# A nanobody against a DUF429 protein

The starting design is a nanobody that lies along a strand and an adjoining helix of its target, a DUF429 domain-containing protein from Venatoribacter cucullus.

Target sequence: MTAAVVFCHPTWQFECYPHPSLIECFGLPERLLYKKGDVAAKKSGQIQLANLLRQLEHSPRLPFVIGPEWAELLDAERIQGLRGKALKSNEDALDALVCLYIAALYALGSSGRLYGDTEQGYIWVPTGLCC

Starting nanobody: DVQLVESGGGLVQPGGSLRLSCAASGRTSSILWDGWFRQAPGKEREFVVAINVFGLIHDAVSLEGRFTISRDNAKNTVYLQINSLRPEDTAVYYCASTTKLIIGASSNEEEYNYWGQGTLVTVSS

The predicted pose of the binder on its target:
Amino acid sequence: MTAAVVFCHPTWQFECYPHPSLIECFGLPERLLYKKGDVAAKKSGQIQLANLLRQLEHSPRLPFVIGPEWAELLDAERIQGLRGKALKSNEDALDALVCLYIAALYALGSSGRLYGDTEQGYIWVPTGLCC
Amino acid sequence: DVQLVESGGGLVQPGGSLRLSCAASGRTSSILWDGWFRQAPGKEREFVVAINVFGLIHDAVSLEGRFTISRDNAKNTVYLQINSLRPEDTAVYYCASTTKLIIGASSNEEEYNYWGQGTLVTVSS
Repeated sequence: MTAAVVFCHPTWQFECYPHPSLIECFGLPERLLYKKGDVAAKKSGQIQLANLLRQLEHSPRLPFVIGPEWAELLDAERIQGLRGKALKSNEDALDALVCLYIAALYALGSSGRLYGDTEQGYIWVPTGLCC
Repeated sequence: DVQLVESGGGLVQPGGSLRLSCAASGRTSSILWDGWFRQAPGKEREFVVAINVFGLIHDAVSLEGRFTISRDNAKNTVYLQINSLRPEDTAVYYCASTTKLIIGASSNEEEYNYWGQGTLVTVSS
């Protein structure tokens, strides 16, 4: 059983908000919508996100190896068959993979920007492409 | 690049304990997982335990928690504490490191970029 990890620095509170990071990492023209809309829109967004995550396997910046038990989360045909709680659970798991990647970039000292303050927490956003 | 050097192997009696060290040098700030593998005579190399940069530990269930990994970031050194040693623990122990982010595959030796030369642990009555 594997778990998503959200990095929490002792003097920093790191909250994961993946949308600006996805725009930066993949050069997206606009926010990728995988959490909103009807069931069909959510599935389409998750499939798009899954395709982006698969590109990270060969990232020159940080290769991301996703083992078999987690790889099913990225399967477009499986996503198409999800509904209700299963679709929401898959959304949460994809969020966790994105946040793990962002946390790893942060831990490596990769280029990025912090938004927020010490009293309310921080959002860290990488700058530059990941692929 | 990263260079890994194991130390601490040797001859021990059954029931004893041993601590192996893996000193890393070079571009160590890029390491995201550190792990230990072992190869007993006549057997394939097998996974023992690994730790990632966030402190998450993945250990081989078959080893019953007798193997504990830890890291000293100030010294760029990873340790393997082996307790309650048994004759079947006799093997060459290798430390390995990777600069890849990994989830669900940290036991797969093919994902590790850097390897030490190994240190022999012999457990004999």

Numbering is sequential along each chain. All structures and binding outcomes here are computed estimates, not measurements.

In the binder's CDR3 loop, Leu101 and Ile103 form backbone hydrogen bonds with target Pro63, Val65 and Gly67, while their side chains settle among hydrophobic residues. The binder's Phe54 (CDR2) and Leu32 (CDR1) rest on the helix.

## Histidine in place of Thr99, proline in place of Ala105

In CDR3, Thr99 grazes target Leu62, and Ala105 grazes target Val65 and Gly67. The pair brings a large predicted loss. The variant cannot be placed reliably on the target, which such faint original contacts do not explain.

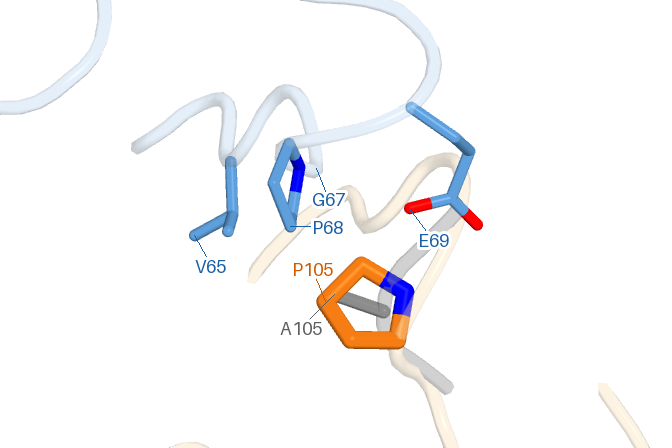
Proline (orange) in place of Ala105 (gray), near target Val65, Gly67, Pro68 and Glu69 (blue). Here and below, any dashes link polar atoms that lie close in one sampled model; some don't hold up in repeat predictions, and the text doesn't count them.

## Valine in place of Leu101, aspartate in place of Glu111

Leu101 occupies a pocket formed by target Leu62, Phe64, Leu100, Tyr101 and Ala104; Glu111, also in CDR3, leans on target Val65. Predicted affinity decreases sharply, and no dependable pose emerges. Valine may be too short for the pocket, though aspartate could contribute.

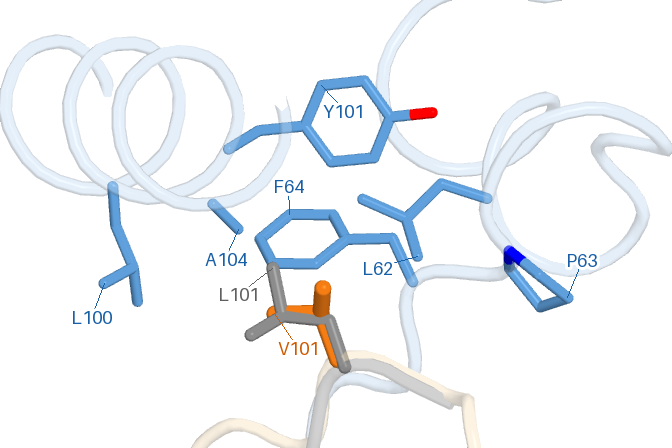
Valine in place of Leu101, among target Leu62, Phe64 and Tyr101.

## Tyrosine in place of Leu32, arginine in place of Leu101

Leu32 contacts target Leu108, and Leu101 fills the pocket. By the model, this variant is far less likely to bind. Its placement is uncertain, plausibly because burying arginine's charge among nonpolar residues is costly.

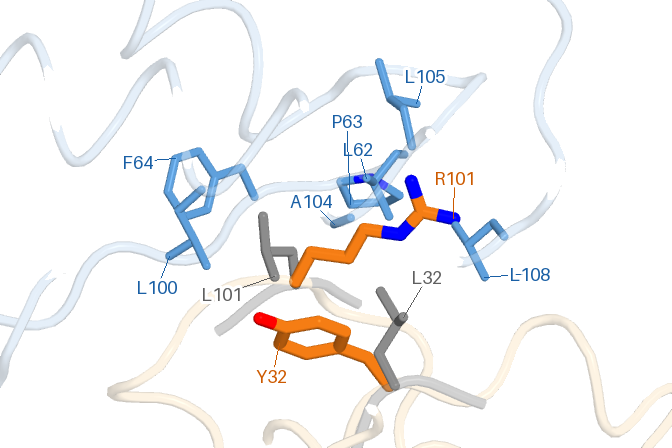
Tyrosine and arginine in place of Leu32 and Leu101, overlaid on the earlier pose near target Phe64 and Leu108.

## Isoleucine in place of Leu32, arginine in place of Lys100

Leu32 meets target Leu108, while CDR3's Lys100 lies against target Val65. The result is a predicted loss. Isoleucine adds target Leu62 and arginine adds target Pro63, but binder Ile103 loses its hydrogen bond to target Gly67, and binder Glu111 slips off Val65. Weakened backbone pairing may outweigh the added packing.

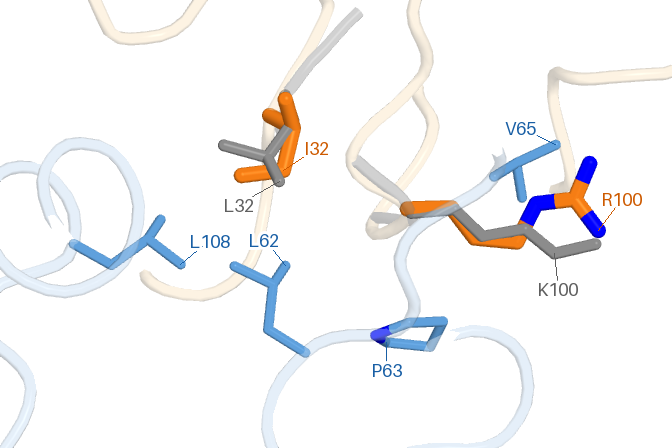
Isoleucine and arginine in place of Leu32 and Lys100, with target Leu62, Pro63, Val65 and Leu108.

## Leucine in place of Ser30 and of Phe54

Ser30, in CDR1, brushes target Leu108; Phe54 covers target Phe7, Leu100, Ala103, Ala104 and Ala107. The change is predicted to be very damaging, leaving no credible pose. The small alanines probably offer a shallow surface that a flat ring covers better than leucine.

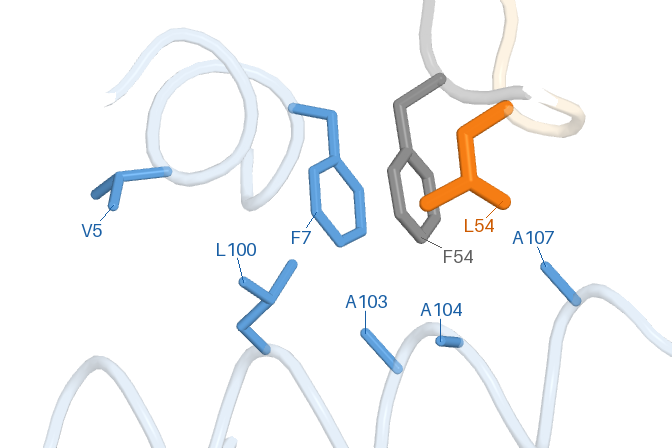
Leucine in place of Phe54, by target Phe7, Ala103, Ala104 and Ala107.

## Methionine in place of Ile103, isoleucine in place of Glu111

Ile103 sits in a second pocket, made of target Phe64, Ile66, Trp70, Leu97 and Leu100, and Glu111 touches target Val65. Predicted affinity decreases. Methionine keeps the backbone bonds but gives up target Ile66, and Ile111 finds no lasting contact. Either could account for the decline.

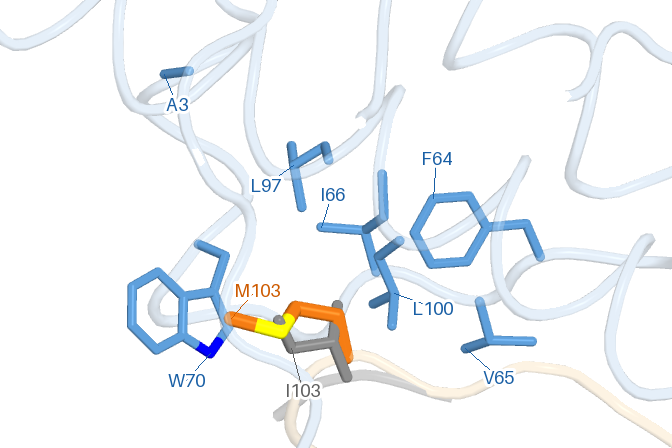
Methionine in place of Ile103, among target Phe64, Ile66, Trp70 and Leu97.

## Valine in place of Leu32 and of Ile103

Each side chain loses a carbon, one against target Leu108 and the other in the second pocket. This yields a predicted gain, and the variant becomes the working design. Val32 still meets Leu108. Val103 retains the backbone bonds but packs only against target Phe64 and Trp70, and binder Ile102 eases off target Val65. These reduced contacts do not explain the gain.

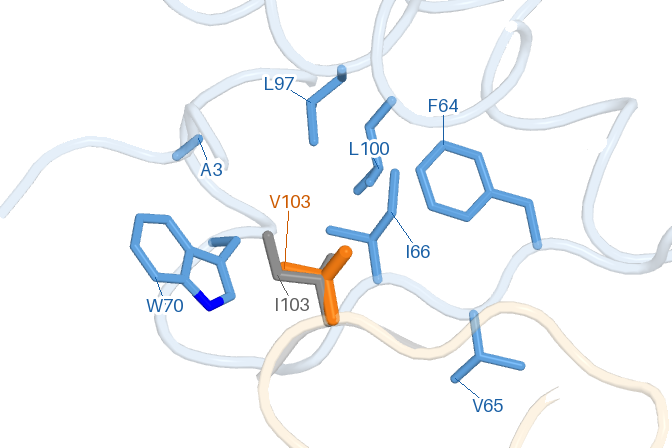
Valine in place of Ile103, among target Phe64, Ile66, Trp70 and Leu97.

## Histidine in place of Thr99, valine in place of Ile102

Thr99 skims target Leu62 and Pro63, and Ile102 now only skims target Val65. Together the substitutions are predicted to be advantageous, and both are kept. His99 remains peripheral, whereas Val102 settles against Val65. That closer fit may be the benefit, although neither substitution is tested alone.

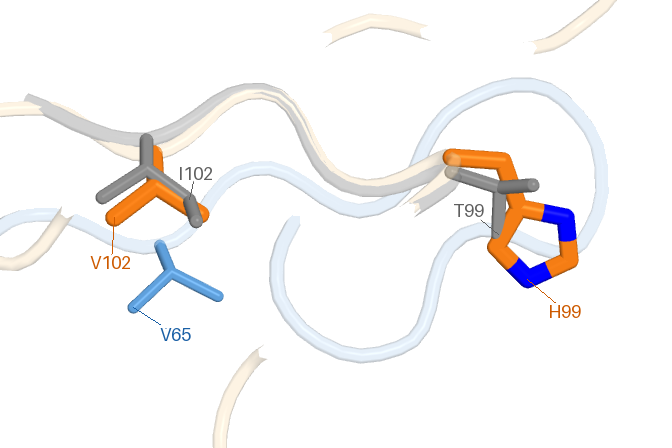
Histidine and valine in place of Thr99 and Ile102, with target Val65.

## Tyrosine in place of Phe54, asparagine in place of Val103

Phe54 covers the target's helical alanines and Leu100, while Val103 meets target Phe64 and Trp70. A large predicted loss follows, with no trustworthy pose. Both substitutions bring polar groups to nonpolar surfaces, where they would probably shed water without finding hydrogen-bond partners.

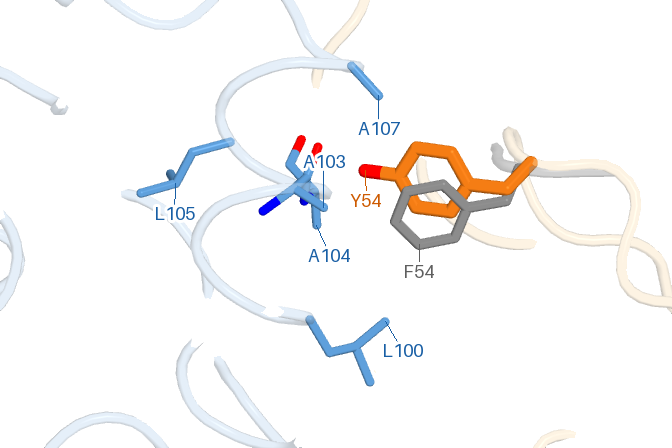
Tyrosine in place of Phe54, overlaid on the earlier pose by target Leu100, Ala103, Ala104 and Ala107.

## Alanine in place of Ser30, isoleucine in place of Leu101

Ser30 lies at the edge of target Leu108, and Leu101 is in the first pocket. The model finds binding much less likely. Yet Ala30 still grazes Leu108, and Ile101 keeps leucine's neighbours and hydrogen bonds, so the contacts give no explanation. Branching next to the backbone may fit this pocket poorly.

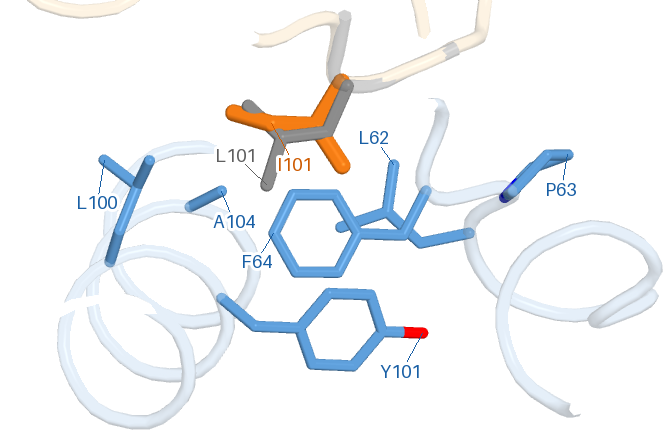
Isoleucine in place of Leu101, among target Leu62, Phe64 and Tyr101.

## Asparagine in place of Phe54, serine in place of Leu101

The old side chains both pack against target Leu100 and Ala104. Predicted affinity decreases steeply, and the binder has no well-defined position. Small polar replacements presumably forfeit much of the hydrophobic burial.

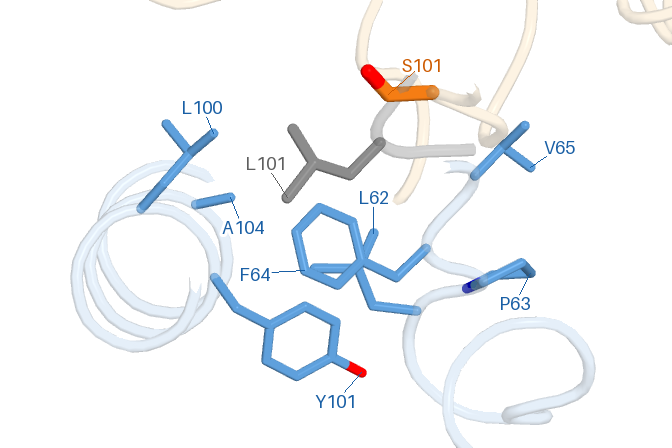
Serine in place of Leu101, overlaid on the earlier pose among target Leu62, Phe64 and Tyr101.

## Threonine in place of Ser30, isoleucine in place of Val102

Ser30 brushes target Leu108, and Val102 rests on target Val65. The pair is predicted to be tolerated, without advantage, so the working design stands. Thr30 stays marginal and Ile102 loosens against Val65, suggesting that close packing at 102 is not decisive.

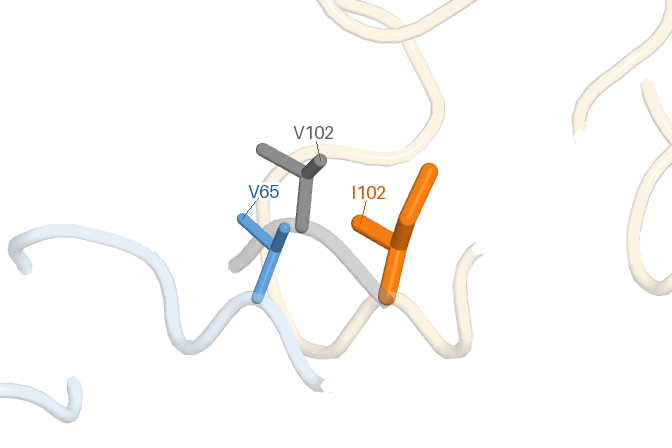
Isoleucine in place of Val102, beside target Val65.

## Glycine in place of Val32, tyrosine in place of Leu101

Val32 contacts target Leu108, close to the pocket holding binder Leu101. The predicted loss is large, and no convincing pose is found. Glycine removes a packing side chain, while tyrosine may be too bulky for the pocket.

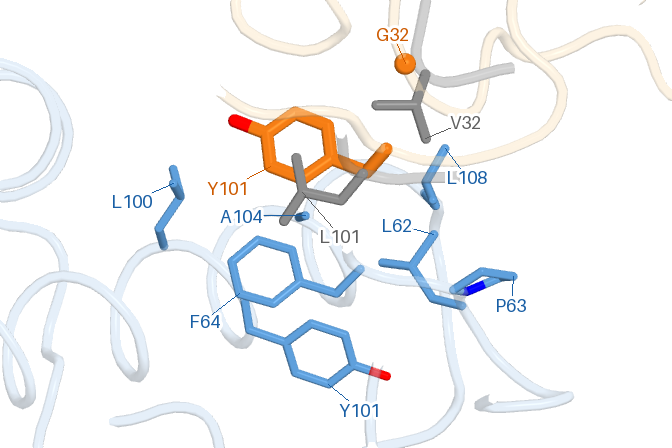
Glycine and tyrosine in place of Val32 and Leu101, with target Leu62, Phe64 and Leu108.

## Proline in place of Ala105, tyrosine in place of Glu111

Ala105 and Glu111 lightly touch target Gly67 and Val65, respectively. Predicted affinity is essentially unchanged, and the pair is not adopted. Pro105 grazes target Glu69 and Trp70, and Tyr111 grazes target Val65, Gly67 and Pro68. Binder Phe54 and Val103 pick up target Val6 and Ile66, to no evident benefit. Proline, like His99, thus seems acceptable in some settings.

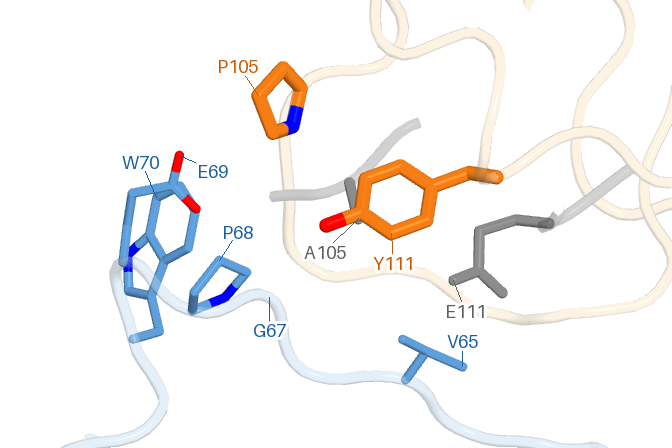
Proline and tyrosine in place of Ala105 and Glu111, near target Val65, Gly67, Glu69 and Trp70.

## Phenylalanine in place of Val103, tyrosine in place of Glu111

Val103 packs against target Phe64 and Trp70, while Glu111 scarcely reaches target Val65. This variant is more likely to bind, by the model, and both substitutions are kept. Phe103 preserves the backbone bonds and the Trp70 contact, trading target Phe64 for Leu97 and Leu100; Tyr111 now lies against Val65. The ring at 103 may bridge better to the helix, though tyrosine could share the credit.

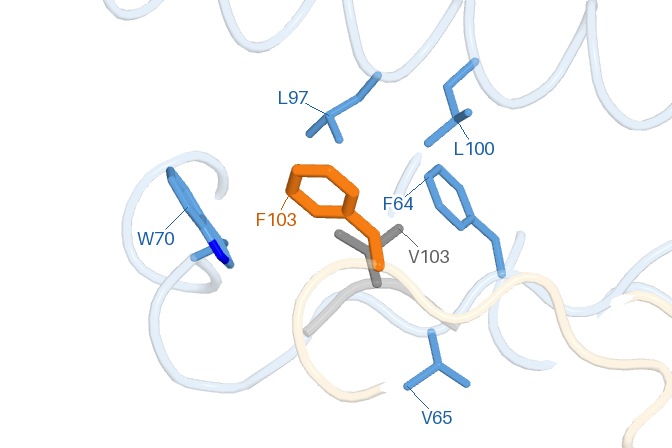
Phenylalanine in place of Val103, among target Phe64, Trp70, Leu97 and Leu100.

## The final design and what the target asks for

This last variant is the best overall, a large predicted gain over the start. It carries Val32, His99, Val102, Phe103 and Tyr111.

Final nanobody: DVQLVESGGGLVQPGGSLRLSCAASGRTSSIVWDGWFRQAPGKEREFVVAINVFGLIHDAVSLEGRFTISRDNAKNTVYLQINSLRPEDTAVYYCASTHKLVFGASSNEEYYNYWGQGTLVTVSS

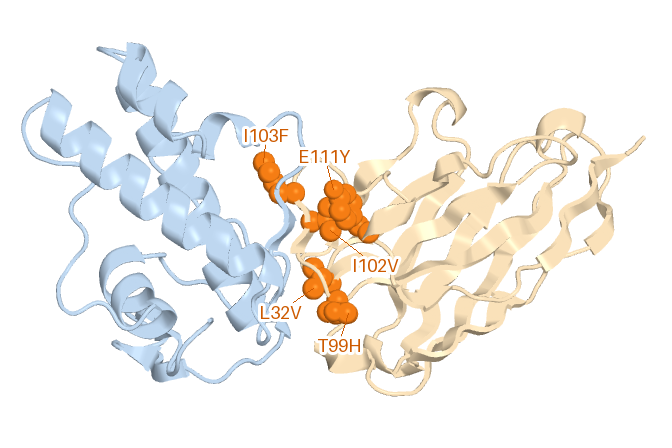
The final complex, with the target pale blue, the binder pale orange and side chains that differ from the start as orange spheres.

The predictions favor a CDR3 whose backbone pairs with target Pro63, Val65 and Gly67, supported by hydrophobic side chains at binder positions 54, 101 and 103. They favor phenylalanine at 54, over the helical alanines, and leucine at 101. Every variant replacing either suffers a large predicted loss, even with close chemical relatives, though each also carries a second substitution.

Binder position 103 is more accommodating: valine and phenylalanine both appear in predicted gains, whereas methionine and asparagine appear in losses. Around this core, the model accepts valine at 32 against target Leu108, valine or isoleucine at 102, and tyrosine at 111 against target Val65. It disfavors polar or charged groups at the three anchors, and extra peripheral contact that comes at the expense of backbone pairing.